# Tuning a minibinder against the cupin protein WbuC

The target is the bacterial cupin fold metalloprotein WbuC.

Target sequence: MPDRLPGMLLCARPSLRLTMESHMKKLDVARLASLADEAAHSPRLRMNHNLHQELADPIQRLAIAMEPGTYIRPHRHLQTWELLTSLQGRFVVLNFDDEGTVIARAVLGEETSVLETPVASWHAVLSLDPGAVIFEVKHGPYAPFREEDFAPWSPAVDDVAGQQALMAWYRHAEVGQRWPGR

Starting binder: LEGIKPEDIKSEQEAKRLFALYYKRIKELFEKGVSEETKKEAEEIIYKMDELFAPFPRVKQLLHSIPFYL

A model of the two together, with the target as the first chain:
């Protein structure tokens, strides 16, 4: 929804609406609660709240509510780093090398307040708490995942048993380990 | 895919096959371009899948892995 801007500017921008924002955007406690509830009742067990107005925005910044059952496949973003913080609840974040070995682990909302995954790094995220909400900042524009952007050793979208096993492992995986279900 | 109803799905295996076809359509939408319209279309497909696969909990669970976000 566009912010209030003076007159004709809104009408003159057919492909961009970024300058329509004239007010502070807020994610208050009530919105975080409703976002978490929406995620818990959604088919994908996740729900976004985008602060960026459109997918073409050069800086993507959003809250993502996720349930512990939400599978985030190990993936990479070749064009951007990814800054992460928890707004509520806890998330384990794992970085992997090209061989699928864990090279870093952090728990947002526990010992780590903010982290940034390097450009092109393999990473995954797991919600540790029902109703958790993570906040993400990265370069835009939004680019949909290509198949090569997923770790080839990881369970694909059609592998429920593999996904459940990998998520259970995410919870306890430590630096130097590789997923045994490979 | 447009006319499929829940009663048309006779087995878990058939539901998994349909899941793969619907997921492929979502990927095809984003390959053609990412916009508010394609995002809305993808969301409509996801809600249809949720309705269709309600009798098949293991197939419905696959929805939790669909990776796009907008």
């Amino acid at each position: 929804m566009p912010d209030r801007l003076p007159g004709m500017l809104l009408c003159a921008r057919p492909s961009l609406r970024l300058t329509m924002e004239s007010h502070m955007k807020k994610l208050d406690v009530a919105r975080l609660a409703s976002l978490a509830d929406e995620a818990a009742h959604s088919p994908r067990l996740r729900m976004n709240h985008n602060l960026h107005q459109e997918l073409a925005d050069p800086i993507q910044r959003l809250a993502i509510a996720m349930e512990p059952g939400t599978y985030i496949r190990p993936h990479r973003h070749l064009q951007t780093w990814e800054l992460l913080t928890s707004l509520q609840g806890r998330f384990v974040v794992l970085n992997f090398d090209d061989e699928g070995t864990v090279i870093a682990r952090a728990v947002l909302g526990e010992e780590t307040s903010v982290l940034e995954t390097p450009v092109a790094s393999w990473h995954a995220v797991l919600s540790l708490d029902p109703g958790a909400v993570i906040f993400e900042v990265k370069h835009g524009p939004y680019a949909p995942f290509r198949e090569e952007d997923f770790a080839p050793w990881s369970p694909a979208v059609d592998d429920v048993a593999g996904q459940q096993a990998l998520m259970a492992w995410y919870r306890h995986a430590e630096v130097g380990q590789r997923w045994p279900g490979r | 895919l447009e006319g499929i109803k829940p009663e048309d799905i006779k087995s878990e295996q058939e539901a998994k096959r349909l899941f793969a076809l619907y997921y492929k359509r979502i990927k095809e939408l984003f390959e053609k371009g990412v916009s508010e319209e394609t995002k809305k279309e993808a969301e409509e497909i996801i809600y249809k899948m949720d309705e269709l696969f309600a009798p098949f909990p293991r197939v419905k669970q696959l929805l939790h892995s669909i990776p796009f976000y907008l």

Every structure and outcome here comes from a computer prediction, and none has been measured.

## The binder's tail and helix 3

What happens with the swaps D50N and L70M? Binder D50, in helix 2, rests on target P43, while L70 ends the binder's tail loop against target Y142.

Prediction: The pair is about neutral, so the starting design remains the parent, the one that new swaps are made on. N50 keeps its contact and M70 moves to target F145. The charge at position 50 seems dispensable.

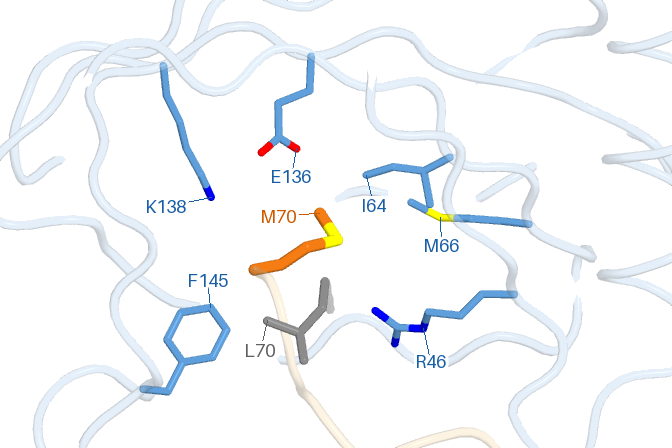
L70M near target R46, I64 and F145, with the old binder laid onto the new pose, the old side chain gray, the new one orange and target residues blue. In every panel, a dashed line is a polar contact in that particular model; only those that persist from model to model count as bonds in the text.

Can the tail take a charge through I66E? Binder I66 lies against target R44 and hydrogen-bonds to it through the backbone.

Prediction: This design comes out far behind, with no reliable placement on the target. Glutamate might seem a natural partner for arginine, but nonpolar packing probably matters more here.

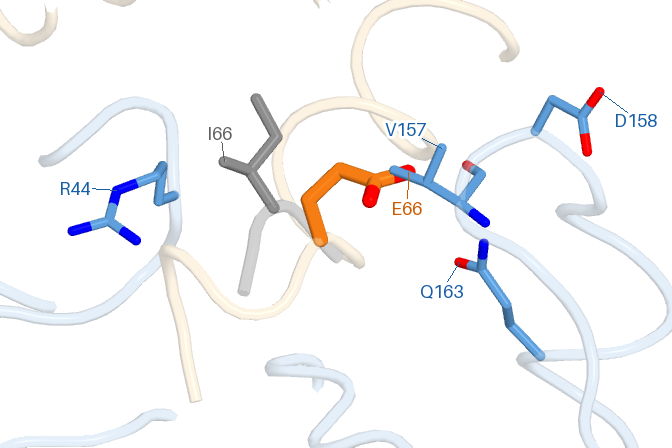
I66E laid onto the parent's pose, near target R44, V157 and D158.

What about E36I, L62A and I66V together? Binder E36 in helix 2 grazes target L55, L62 in helix 3 meets target D158 and V160, and I66 sits on target R44.

Prediction: Predicted affinity hardly moves, and the parent stays. V66 preserves both interactions with target R44, suggesting that valine can stand in for isoleucine. I36 has no lasting contact, A62 only brushes the target, and binder H64 loses its packing on target R44.

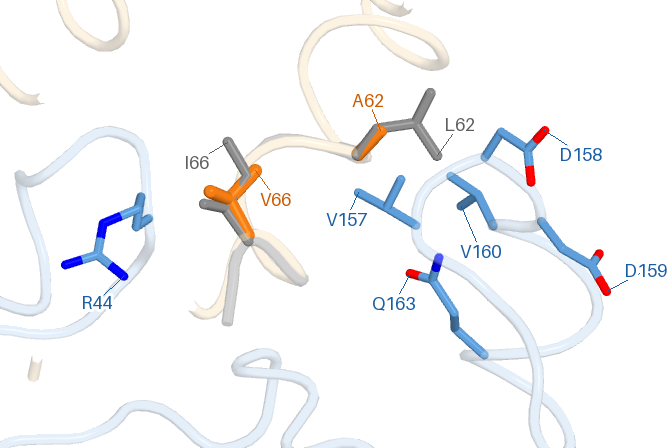
I66V and L62A beside target R44, V157 and V160.

What does S65G do in helix 3? Binder S65 sits against target Y71 and V157, and hydrogen-bonds to the target's Q163 and V157 backbone.

Prediction: The swap is predicted to improve binding, and this design becomes the parent. G65 only skims those residues, so contacts do not explain the gain. Glycine may let the end of the helix turn more easily into the tail.

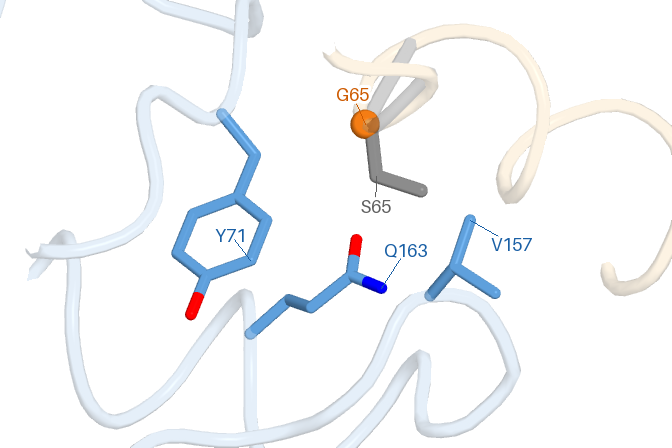
S65G with target Y71, V157 and Q163.

How do Y47M and I66L fare? Binder Y47 in helix 2 leans on target P43, and I66 still holds target R44.

Prediction: Predicted affinity is far lower, and no dependable pose emerges. Position 66 may need the branching near the backbone that isoleucine and valine share and leucine lacks, though Y47M could also contribute.

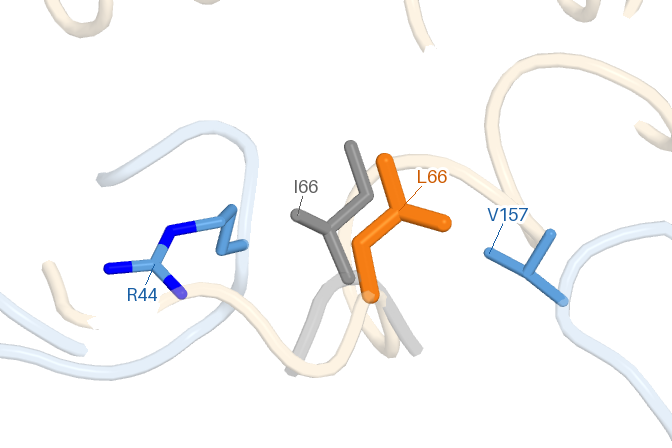
I66L overlaid on the parent's pose, beside target R44 and V157.

What follows from P67A in the tail? The binder's proline touches target F150.

Prediction: The swap is predicted to be neutral and is not kept. A67 lightly touches target R44 and R46, while binder E43 gains a salt bridge to target R44. The rigid proline ring appears optional.

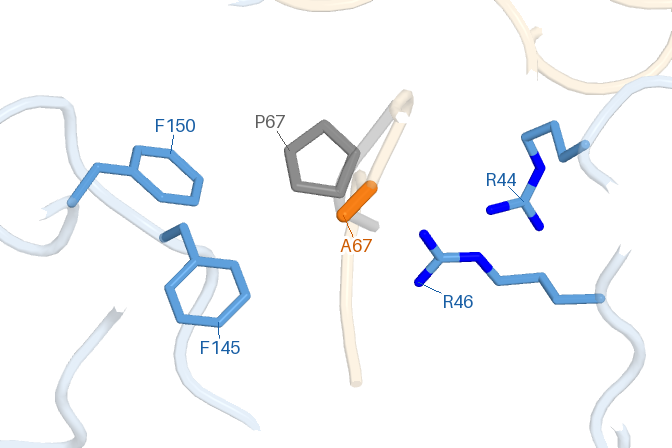
P67A among target R44, R46, F145 and F150.

## Around target P43 and Y71

How does helix 3 respond to H64F? Binder H64 lies against target R44 and L45 and shares a backbone hydrogen bond with target Y71.

Prediction: The swap is predicted to impair binding severely, leaving the binder's position uncertain. Phenylalanine is larger than histidine and its ring has no polar atoms, either of which could be the trouble.

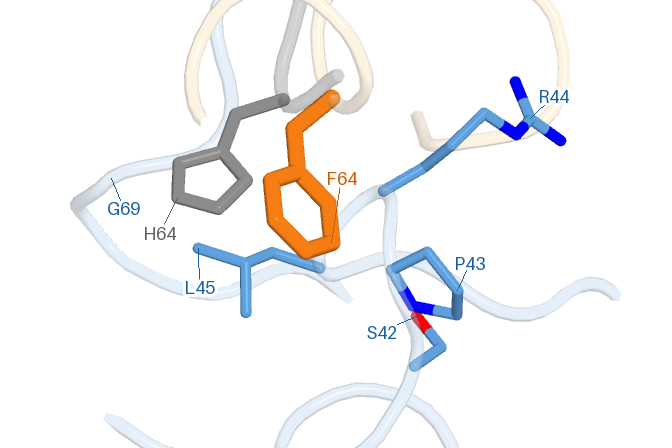
H64F placed on the parent's pose, near target R44, L45 and G69.

What if Y47E puts an acid in helix 2? The binder's tyrosine rests on target P43.

Prediction: The design comes out level with the parent, which stays. E47 still reaches target P43, so an aromatic ring seems unnecessary. That tolerance points toward I66L as the likelier problem in the earlier pair, without proving it.

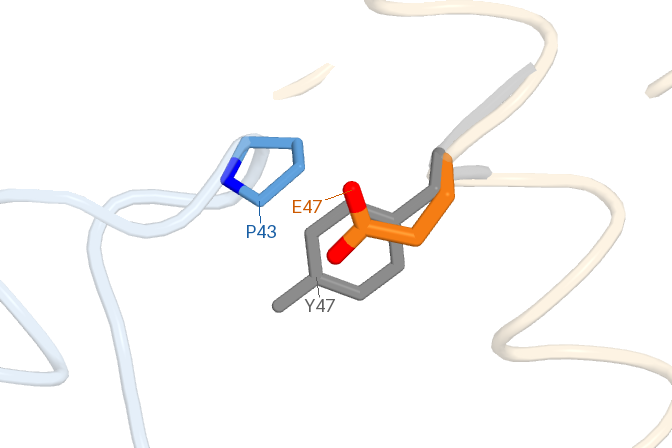
Y47E next to target P43.

What comes of pairing L62M with P67N? Binder L62 contacts target D158 and V160 from helix 3, and P67 contacts target F150 from the tail.

Prediction: Predicted affinity is higher, and both swaps enter the parent. M62 keeps the same partners. N67 hydrogen-bonds to the backbone of target Y71 and R73 and nestles against target I72, R73 and F150, while binder K27 gains a salt bridge to target E147. An amide suits exposed backbone, but neither those bonds nor either swap can take the credit alone.

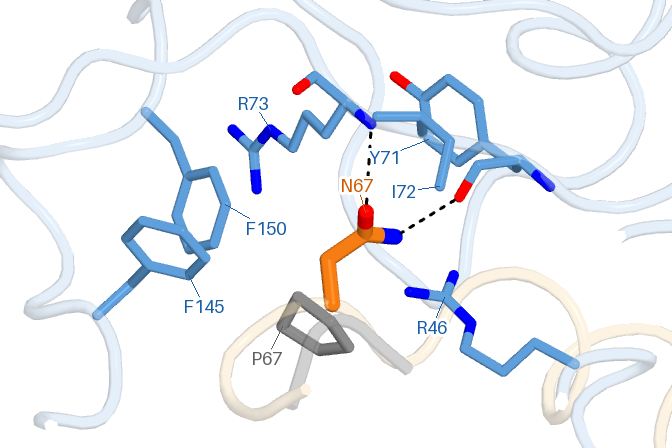
P67N with target Y71, I72, R73 and F150.

## The tail's tip and the helices behind it

What does L70A do at the binder's tip? In this parent, L70 makes a backbone hydrogen bond to target Y142.

Prediction: The design falls far behind and has no trustworthy pose. Alanine could make the same backbone bond, so that contact does not explain the loss. Since methionine is tolerated in the starting design, a sizable nonpolar side chain may help seat the tail.

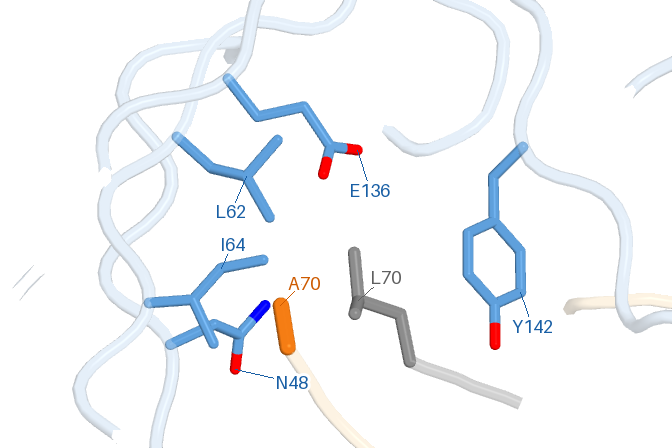
L70A laid onto the parent's pose, near target N48, L62, I64 and Y142.

How do E41K, E43D and H64N act together? In binder helix 2, E41 has no stable target contact and E43 forms a salt bridge with target R44. Binder H64 touches target L45 and bonds backbone to backbone with target Y71.

Prediction: The trio is predicted to be beneficial and is carried forward. K41 stays off the target, and D43 keeps the salt bridge. N64 hydrogen-bonds to target R46 through both backbone and side chain, bonds to the backbone of target G69 and Y71, and rests on target T70 and Y71. In the tail, F68 gains target P144, and L70 gains target R46 and N48. A compact amide fitting this polar site is a plausible cause, though H64N is not tested alone.

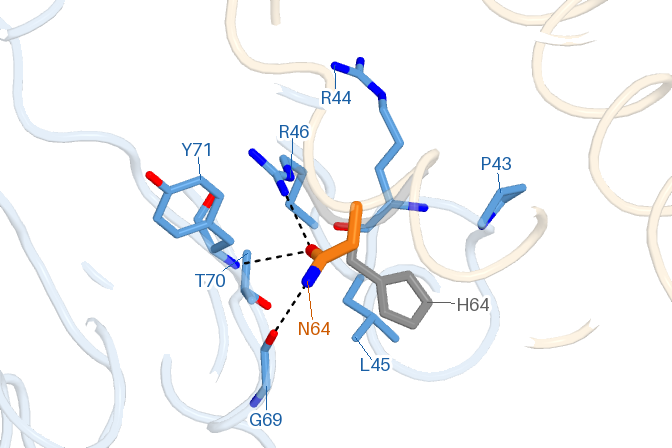
H64N among target R46, G69, T70 and Y71.

What is the effect of L63Y in helix 3? Binder L63 sits against target P43.

Prediction: It is predicted to be strongly deleterious. Y63 still meets target P43, but binder F68 loses target P144. The larger ring may nudge the tail, although this small change in contacts hardly accounts for so large a drop.

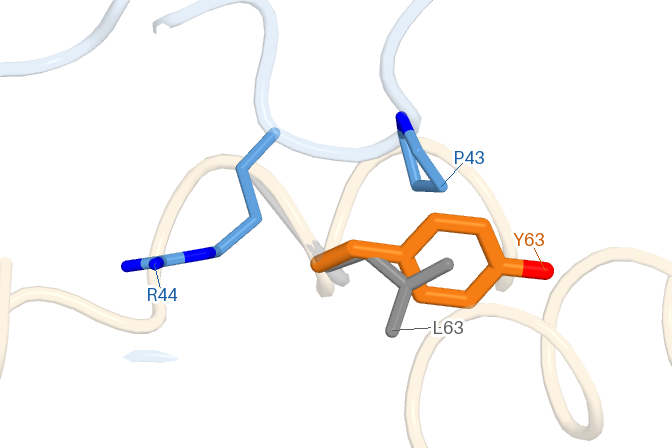
L63Y beside target P43 and R44.

## The binder's loops and target Y142 to F150

Where do V34A, L63V and Y69Q lead? Binder V34, in the loop before helix 2, touches target Y142 and P144, and L63 touches target P43. The tail's Y69 now lies on target R44 and bonds to it through the backbone.

Prediction: Predicted affinity drops sharply. A34 and V63 keep their partners, but Q69 leaves target R44 to hydrogen-bond with target E136, K138 and Y142. The backbone of binder F68 bonds to target R44 instead, while binder E36, N64 and N67 lose some packing. The tail's rearrangement may cost more than its new bonds return, but any of the swaps could be responsible.

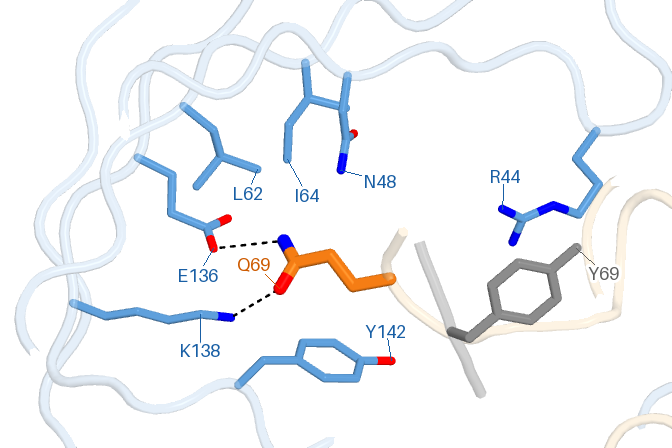
Y69Q with target R44, E136, K138 and Y142.

What changes with N67S? Binder N67 bonds to the backbone of target Y71 and R73 and lies against target R73 and F150.

Prediction: Predicted binding is about unchanged, and the parent keeps asparagine. S67 retains only the contact with target F150, which suggests that the asparagine's hydrogen bonds add little in this parent.

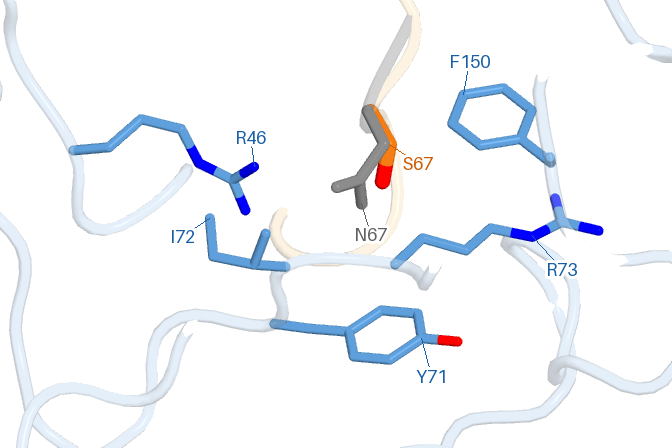
N67S near target Y71, R73 and F150.

And if N67V comes with V34Q and D43E? Binder N67 engages target Y71, R73 and F150, V34 covers target Y142 and P144, and D43 pairs with target R44.

Prediction: This combination lands far behind the parent. V67 keeps only target F150, Q34 keeps only target P144, and E43 makes no lasting contact. Binder K39 leaves target L55, and F68 loses target P144 and its backbone bond to target F145. Serine sheds the same bonds at position 67 without a penalty, so valine's shape or the other swaps are likelier causes.

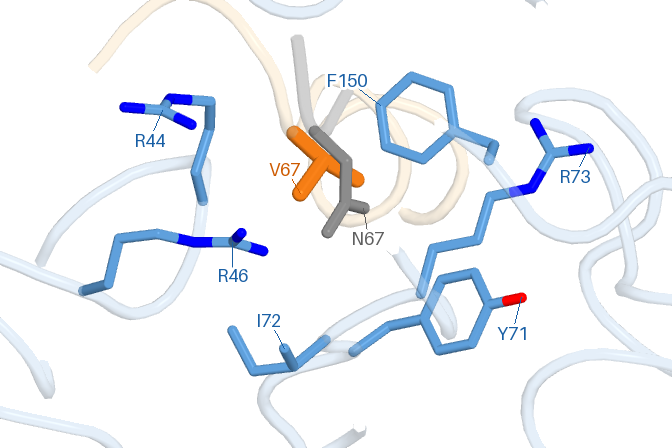
N67V alongside target Y71, R73 and F150.

What do I46V and Y69H bring? Binder I46 in helix 2 presses on target P43 and R44, and Y69 also lies on that arginine.

Prediction: The pair is predicted to impair binding. V46 keeps its partners, and H69 adds a side-chain hydrogen bond to target R44. Binder K27 and F68 gain target E147 and K39 gains target Y142, but F68 loses target P144. The smaller side chains may cover the arginine less well, though the contacts give no clear explanation.

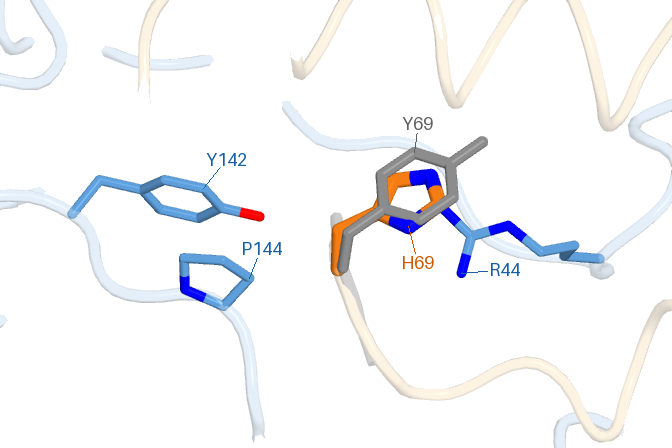
Y69H with target R44, Y142 and P144.

How does a design with E36L and F68V compare? Binder E36 rests on target L55. The tail's F68 spans target P144, F145 and F150, and pairs its backbone with target F145.

Prediction: It comes out behind, and the parent stays. L36 still touches target L55. V68 keeps the backbone bond but packs only against target F150. Binder N67 gains a bond to target R46, while L70 trades target R46 for target L62. Valine is probably too small to cover this patch of rings, although its effect is not isolated.

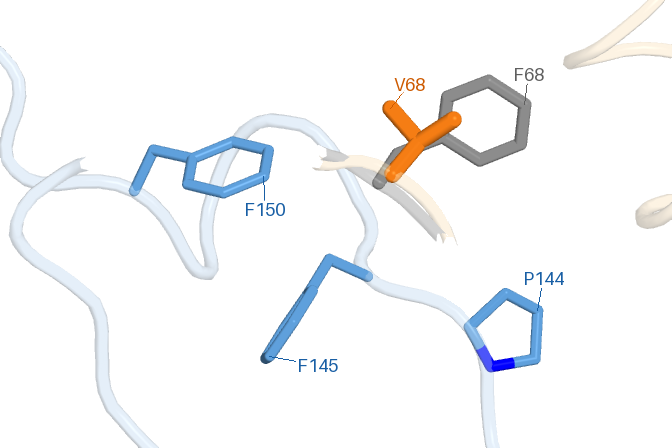
F68V against target P144, F145 and F150.

## The whole interface

The best design carries E41K, E43D, L62M, H64N, S65G and P67N, and comes out far ahead of the start in the prediction, with a confidently modelled interface.

Its sequence: LEGIKPEDIKSEQEAKRLFALYYKRIKELFEKGVSEETKKKADEIIYKMDELFAPFPRVKQMLNGINFYL

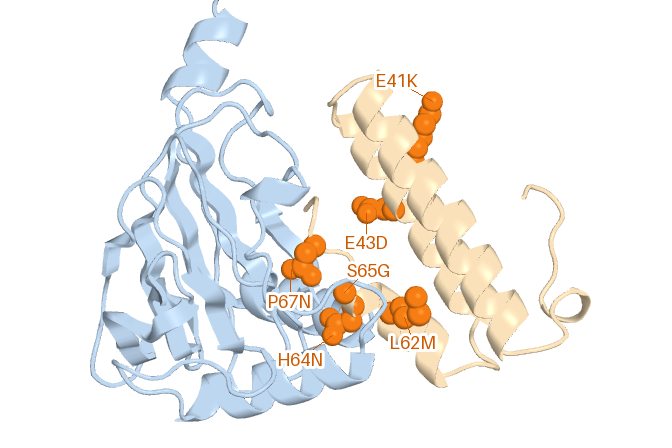
The whole final complex, with the target pale blue, the binder pale orange and side chains that differ from the start as orange spheres.

The predictions favor an interface carried by the end of binder helix 3 and the tail. They point to a compact polar side chain at 64, glycine at 65, isoleucine or valine at 66, and a sizable nonpolar residue at 70. Less directly, designs with several swaps support keeping phenylalanine at 68 over target P144, F145 and F150, and surrounding target R44 with binder D43, I46 and Y69.

Binder positions 47 and 50 look more forgiving, and 67 accepts serine as readily as asparagine. The clearest things to avoid are tyrosine at 63, phenylalanine at 64, glutamate at 66 and alanine at 70. Throughout, the predictions seem to favor a well-packed tail over one that simply makes more hydrogen bonds.